The starting design, a 90-residue minibinder, sat with three helices against a helix-turn-helix transcriptional regulator from Actinomycetes, covering a largely hydrophobic surface.

Starting binder: SDDEVDDDDIKKFIKLVLKLAKIFTKKSKNIKAKIEAIKEVVKEFKKLMKKLKSKKRRKYIEALEFAAFVLYTSKGISPEELIKKVLPIL

Target: MAVLRSQLGLSIKDLAGVAGVSERRAHAWLAGTGHPSPAAVARLDTAHRTFQQQLRERLTVLLRSRTRPVVLSVAGEDEVAQVAALAVVLELRGIPYRLQDTTTA

Backbone model:
């Protein structure tokens, strides 16, 4: 479990949340007093790959459009971190972008 | 080390990663403020990049992009854990 946690880059809280278990159960896994089911391991691995894929997919769509500036919008609170991560990448690559605002543009 | 991308460059990079971490972990929904802060971090990062050979520059860019990925995917990651994940890319 410690190796899996390290590979996923998760805190104990994140590990418990993704696996759908209490922090106490996640601690037991790391202490070696319990083992996650194969389903819990698969869920953690899938969640890790899904998070990596989400950012890559958003970038692919934005880069394919060729439209500049790239327009970023935040539909809800859950997208704030994703949009922030996209902004880091767009800034690093020098791709012009802007937030969608209250104007029609 | 044999490469002279050493303590000073790495220390500057770590500062930038930690600034990024603060931006991502702040609970504010104000995406405009977050983007302004990100622009400042990237501006400082680009100054660091001007000194580097293109091979090392690519590694630092990969590391900073990965840091953003980790911050997006790992709620509540400690600064120490974040740095441990990011530095090996360099």
């Amino acid at each position: 479990m410690a190796v899996l946690r390290s590979q996923l880059g998760l805190s104990i809280k994140d590990l418990a949340g993704v696996a759908g278990v209490s922090e106490r159960r996640a601690h037991a896994w790391l202490a070696g007093t319990g083992h996650p089911s194969p389903a819990a391991v698969a869920r953690l691995d899938t969640a890790h790959r899904t998070f990596q894929q989400q950012l890559r997919e958003r970038l692919t769509v934005l880069l394919r459009s060729r439209t500049r500036p790239v327009v970023l919008s935040v539909a809800g609170e859950d997208e704030v971190a994703q949009v922030a991560a996209l902004a880091v990448v767009l800034e690093l690559r020098g791709i012009p972008y802007r937030l969608q605002d209250t104007t029609t543009a | 080390s044999d490469d002279e991308v050493d303590d000073d460059d790495i220390k500057k990079f770590i500062k930038l990663v930690l600034k990024l971490a603060k931006i991502f972990t702040k609970k504010s929904k104000n995406i405009k403020a977050k983007i302004e802060a990100i622009k400042e971090v990237v501006k400082e990062f680009k100054k660091l990049m001007k000194k580097l050979k293109s091979k090392k520059r690519r590694k630092y860019i990969e590391a900073l992009e990965f840091a953003a990925f980790v911050l997006y995917t790992s709620k509540g990651i400690s600064p120490e854990e974040l740095i441990k994940k990011v530095l090996p890319i360099l």

Binder helices 1 and 2 used F24 and I38 to cover the target's A84 and V88, while I31 and I35 reached its strand residue L99. Binder V42, F45 and L64 gathered around target L92. On helix 3, E65 formed a salt bridge with target R93, and F69, Y72 and T73 lay across the target's F51, L55 and A81. All structures and binding changes here came from a computer model, and none was measured.

Step 1 introduced F24I and I35Y, and the predicted hold on the target was looser than the starting design's. F24 had covered target A84, A85 and V88, which isoleucine only grazed. Y35 kept target A87 and L99 but lost Y97, and the binder shifted. The aromatic ring at 24 probably covered those small alanines better, though either mutation could have been responsible.

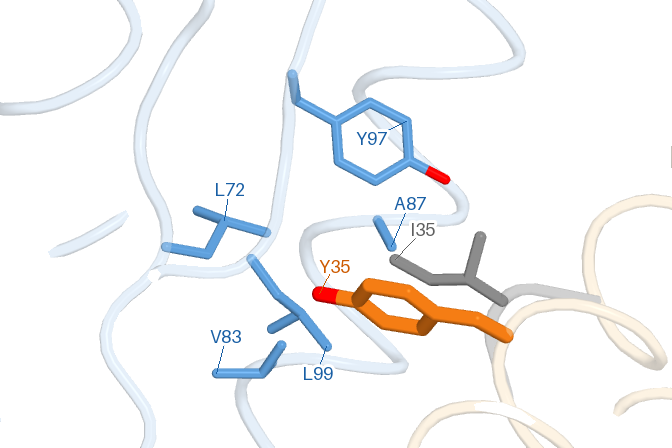
I35Y near target A87, Y97 and L99, with the old binder overlaid on the new pose (old side chain gray, new orange, target blue). In every panel, a dashed line is a polar contact in that particular model; the text counts only contacts that most of the models share.

Step 2 tried I38R and I77M, and the complex was predicted to bind far less tightly. The model could not place this variant reliably. I38 had rested on target A84, A87 and V88, whereas loop residue I77 had only brushed target G9. Burying a charge on that nonpolar patch seemed the likelier problem.

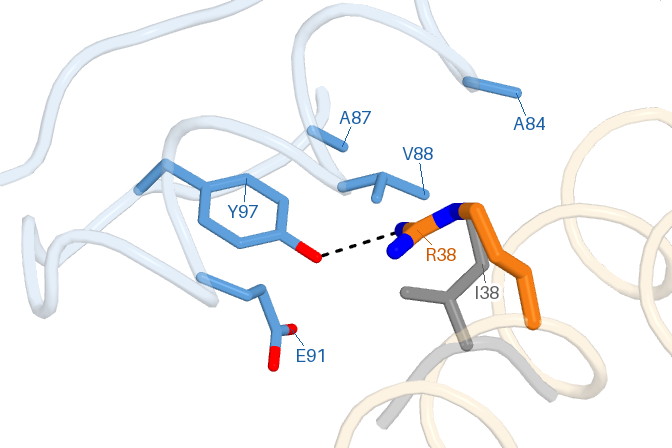
I38R with target A84, A87, V88 and E91.

For step 3, K29M with I61T, the binding prediction improved. Loop residue K29 had touched target E77, but methionine found no lasting partner. T61 settled against target L92, which isoleucine had hardly reached, and binder I31 picked up target V80. Closer seating may have helped, although the contacts did not show which mutation mattered. This variant became the current lead.

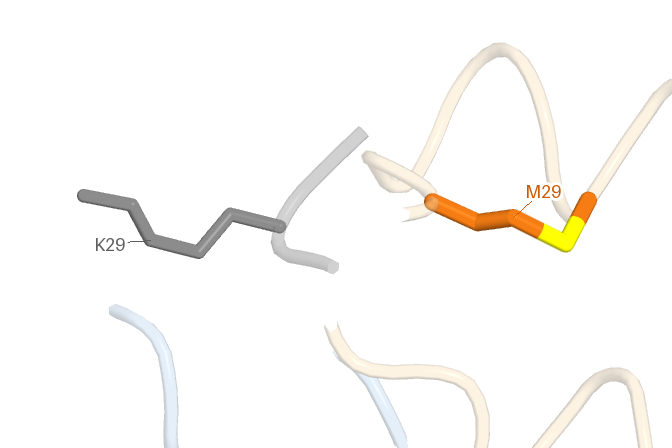
K29M, with the old binder overlaid on the new pose and no target residue near enough to draw.

Step 4 added T73Y and K75P, leaving the modelled hold neither firmer nor looser than the current lead's. Tyrosine kept threonine's contact with target F51 and exchanged a hydrogen bond to target H48 for one to Q54. Proline gave up lysine's contact with target G9. It looked like an even trade, and neither mutation was kept.

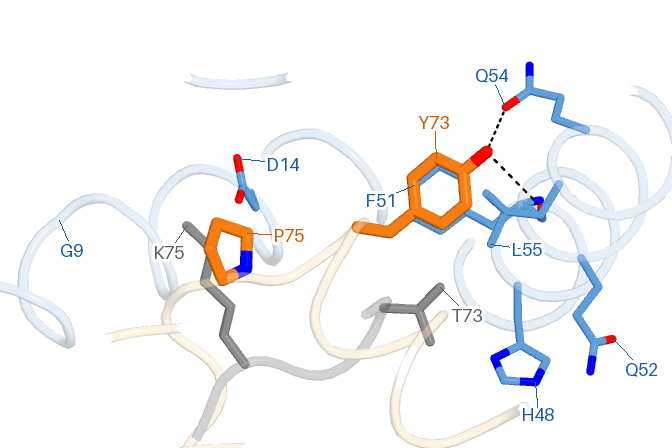
T73Y and K75P among target G9, H48, F51 and Q54.

With V42N and E81V in step 5, the complex was expected to bind much less tightly than the current lead, and no dependable binding mode emerged. V42 had sat against target E91 and L92, while E81 had only skimmed target V3. Asparagine probably brought an unsatisfied amide into a hydrophobic contact, though valine at 81 could also have disturbed binder helix 4.

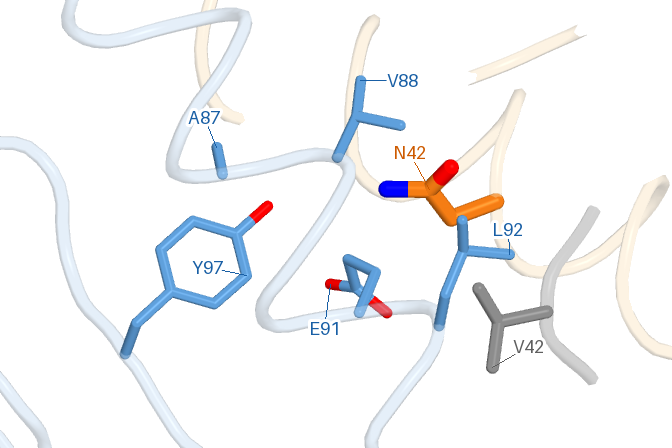
V42N beside target V88, E91 and L92.

Step 6 paired L64S with F66W, and predicted binding was essentially unchanged. Serine still touched target L92, and tryptophan reached target Q52 and R56, where phenylalanine had barely met Q52. Elsewhere, binder F45 came off target L92 and I35 off A87. Gains and losses may have cancelled, and the current lead stayed.

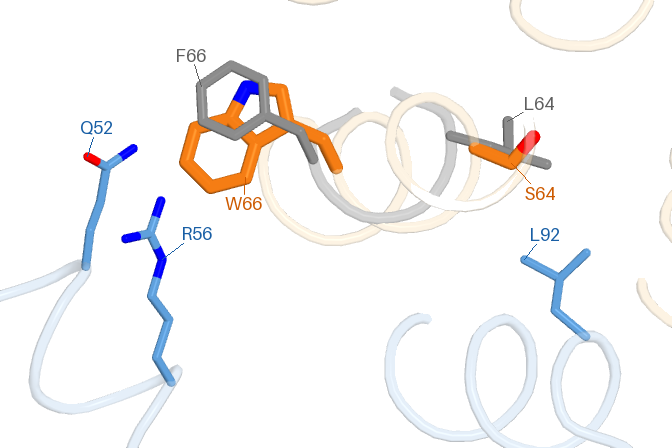
L64S and F66W with target Q52, R56 and L92.

Step 7, F66H and Y72D, gave a computed hold about as firm as the current lead's. Position 66 remained marginal, now brushing target R56. Y72 had touched target F51, L55, A81 and Q82 and hydrogen-bonded to Q82. Aspartate lost F51 but kept the rest, bonding to the Q82 backbone. The large ring apparently was dispensable, but the pair was not carried forward.

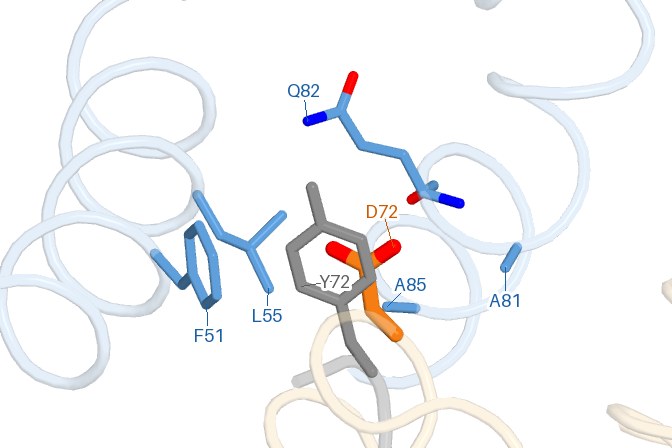
Y72D surrounded by target F51, L55, A81 and Q82.

After K46Q and K75N in step 8, the complex was predicted to bind about as tightly as before. Glutamine lost lysine's hydrogen bond to the backbone of target E91 and most of its contact with L92. Asparagine touched target G9, as lysine had. That hydrogen bond seemed to contribute little, perhaps because water could replace it. The current lead stood.

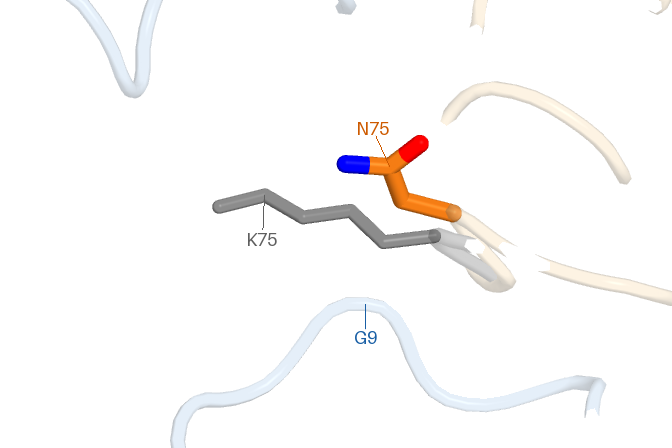
K75N next to target G9.

Step 9 brought L64E and K85Q, and the binding prediction weakened sharply, with no trustworthy placement of the binder. L64 had contacted target L92, and K85 target Q7. Since serine had been tolerated at 64, losing leucine seemed an insufficient explanation. A charge against L92, right beside the binder's own E65, was a plausible cause, though K85Q could not be excluded.

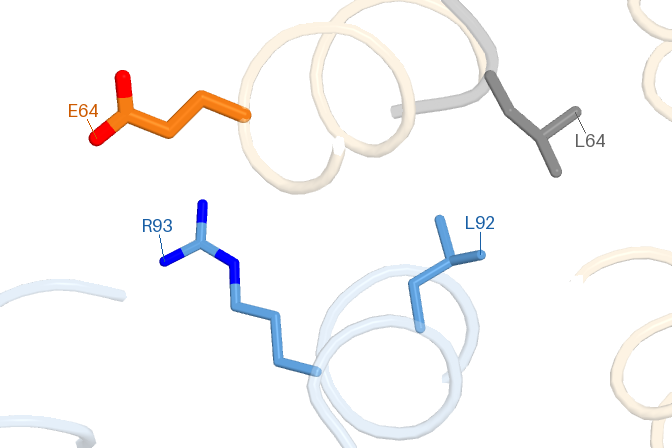
L64E near target L92 and R93, with the variant overlaid on the earlier design's pose.

In step 10, L64F and Y72F left the expected hold about level with the current lead's. F64 touched target V88 as well as L92. F72 lacked tyrosine's hydrogen bond to target Q82 and its contact with F51. Position 64 appeared to accept uncharged side chains of quite different sizes, and the hydroxyl at 72 looked optional. Neither mutation was adopted.

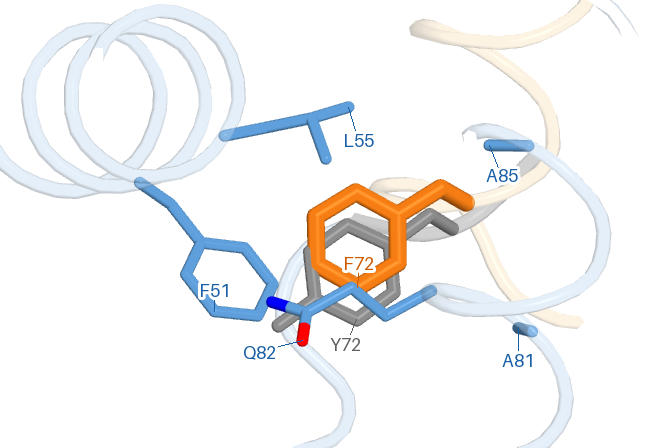
Y72F with target F51, L55, A81 and Q82.

Step 11 combined A68V and Y72H, and the modelled complex bound less tightly than the current lead. Valine met the same target residues as alanine, A85 and V88. Histidine kept tyrosine's neighbours and added target A85, but lost the hydrogen bond to Q82. Binder L20 also left target V88, and E65 left V89. Given the earlier tolerance at 72, I suspected that the bulkier valine propped the helices apart.

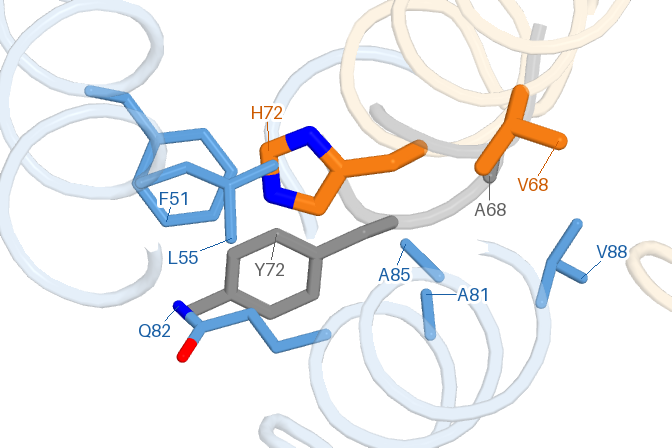
Y72H and A68V against target F51, Q82, A85 and V88.

For I35L and Y72A, in step 12, predicted binding improved. Both positions ended up touching less: L35 kept only target L99, losing A87 and Y97, and A72 kept only target A81. However, binder F24 gained target A81, and T73 made a backbone hydrogen bond with target H48. Removing the ring may have let helix 3 settle, though the leucine's share was unknown. Both mutations went into the current lead.

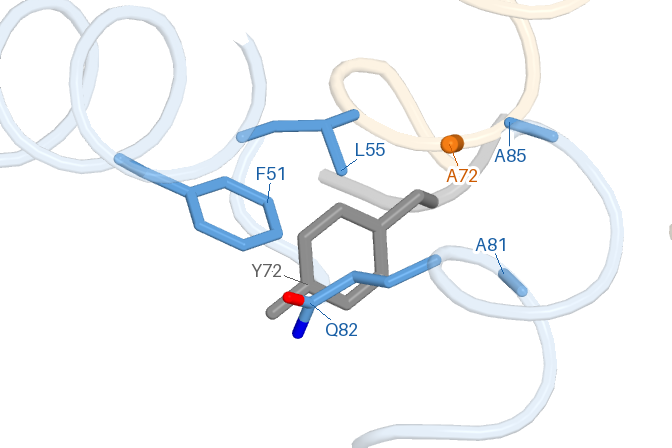
Y72A facing target F51, L55, A81 and Q82.

Step 13 tested F24L and K39E, and the computed hold was looser than the current lead's. F24 had spanned target A81, A84, A85 and V88, whereas leucine reached only V80 and A81. K39 had lain against target E91, but glutamate touched L99 instead, and the binder shifted. Both the loss of the ring, as in step 1, and repulsion from E91 could have contributed.

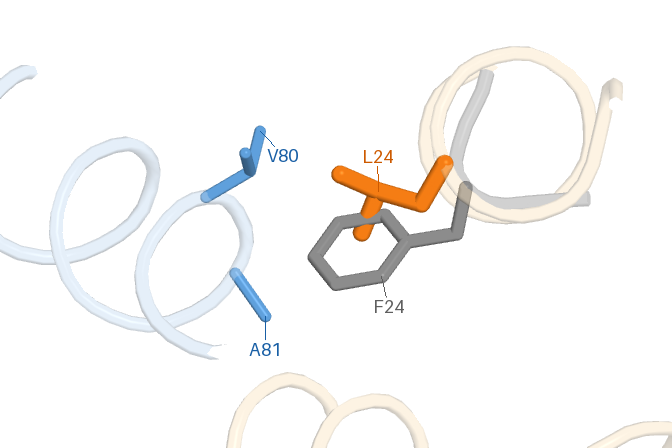
F24L near target V80 and A81, with the old binder overlaid on the new pose.

With V70Q and T73Y in step 14, the complex was predicted to bind more tightly. V70 had made no stable contact, and glutamine only grazed target H48 and Q52. T73 had met target H48, F51 and Q52, while tyrosine spread across Q7, L8, A47, H48 and F51. Binder F69 also gained a backbone hydrogen bond with target Q52.

T73Y had brought no predicted gain in step 4, when it pointed toward target Q54. Alanine at 72 may now have made room for a better orientation, although the accompanying mutation and position 35 also differed. This variant became the current lead.

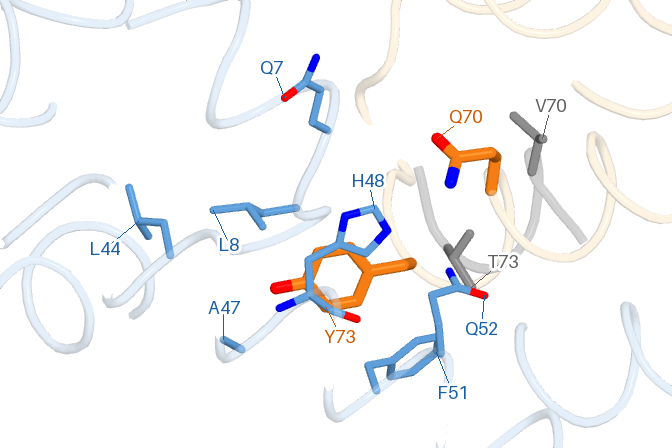
T73Y and V70Q with target Q7, L8, A47, H48, F51 and Q52.

Step 15 made A68G and Y73F, and the binding prediction weakened. Glycine lost target V88 and scarcely touched A85. Phenylalanine kept target L8, H48 and F51 but not Q7 or A47, and binder S74 lost its hydrogen bond to the backbone of target S6. Glycine may have left a gap and loosened the helix, or the tyrosine hydroxyl may have helped position the ring.

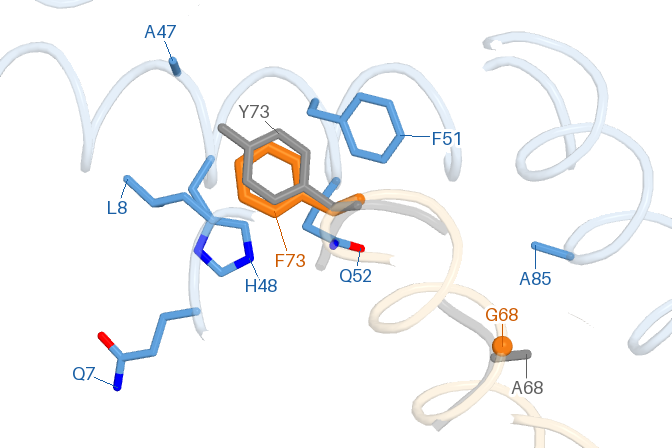
Y73F and A68G with target Q7, L8, H48, F51 and A85.

Step 16, Y73A with S74D, gave a looser predicted hold than the current lead's. Alanine reached only target F51 and Q52, leaving the site by L8 and A47. Serine had hydrogen-bonded to the backbone of target S6 and Q7, whereas aspartate merely touched S6. Its side chain normally cannot donate a hydrogen bond, so both changes plausibly cost something.

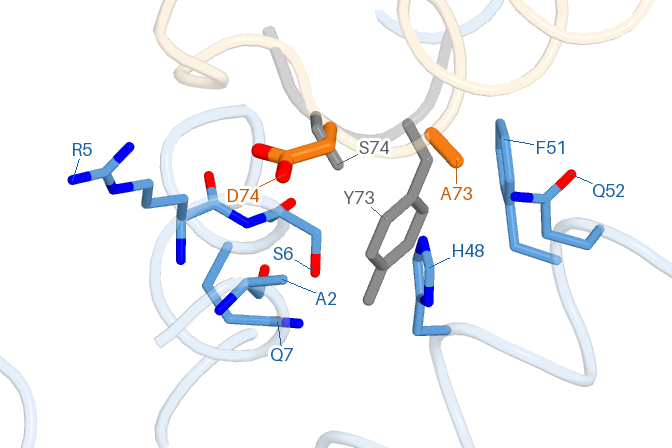
Y73A and S74D near target S6, Q7, H48 and F51.

With Y73V and K85L in step 17, the complex was expected to bind less tightly than the current lead. Valine touched target H48, F51 and Q52 but seemed too short to reach Q7, L8 and A47. Leucine dropped lysine's contact with target Q7. The result again suggested that tyrosine's reach mattered, although the paired mutation left that uncertain.

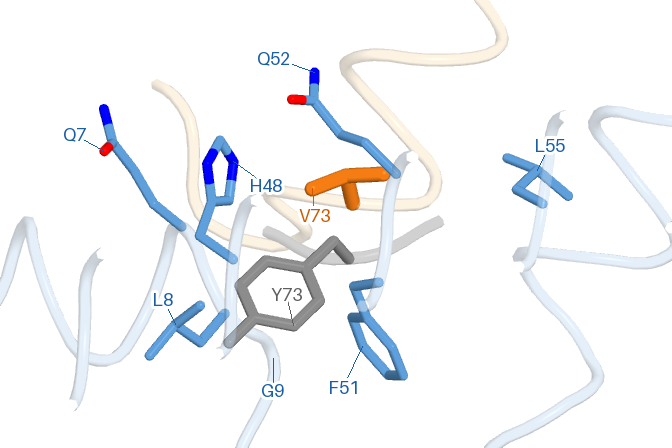
Y73V with target Q7, L8, H48, F51 and Q52.

Step 18 introduced A68Y and I77L, and predicted binding weakened. Tyrosine added target V89 to alanine's A85 and V88, while position 77 moved from target S6 to G9. As with valine at 68, binder L20 lost target V88 and E65 lost V89. Extra bulk there probably pushed neighbouring contacts apart.

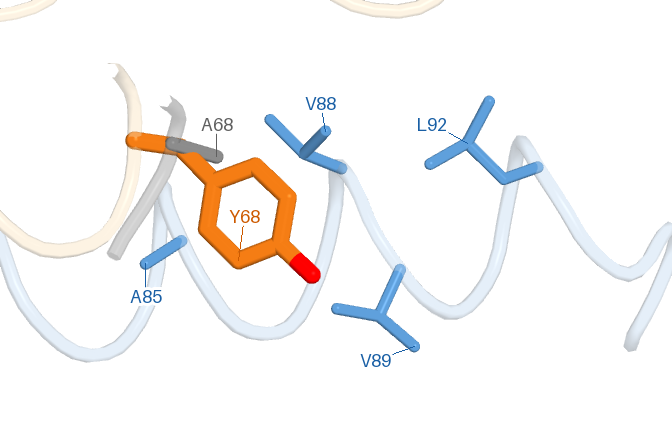
A68Y against target A85, V88, V89 and L92.

The best design overall came from step 14 and carried K29M, I35L, I61T, V70Q, Y72A and T73Y. It was predicted to bind far better than the starting design, with a confidently modelled interface.

Final binder: SDDEVDDDDIKKFIKLVLKLAKIFTKKSMNIKAKLEAIKEVVKEFKKLMKKLKSKKRRKYTEALEFAAFQLAYSKGISPEELIKKVLPIL

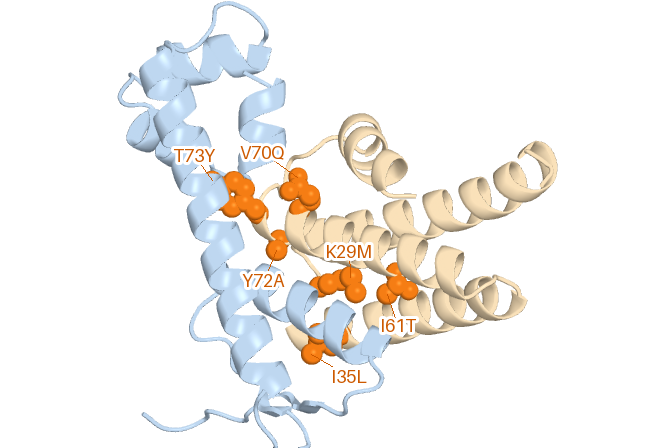
The final complex, with the target pale blue, the binder pale orange and side chains changed from the start as orange spheres.

Because mutations came in pairs, the preferences at single positions remained inferences. The predictions favored hydrophobic coverage of the target helix running from V80 to L92: an aromatic ring at binder position 24, aliphatic side chains at 38 and 42, and an uncharged residue at 64. Binder I31 and L35 covered target L99, while K39 and E65 offered opposite charges to target E91 and R93.

On helix 3, the predictions favored alanine at 68 against target A85 and V88, and a small residue at 72 together with tyrosine at 73, reaching target L8, A47, H48 and F51. S74 added hydrogen bonds to the target backbone at S6 and Q7. The changes to avoid, as modelled, were charged or polar groups at 38 and 42, an acid at 64, a smaller aliphatic residue at 24, glycine or extra bulk at 68, and shortening the tyrosine at 73.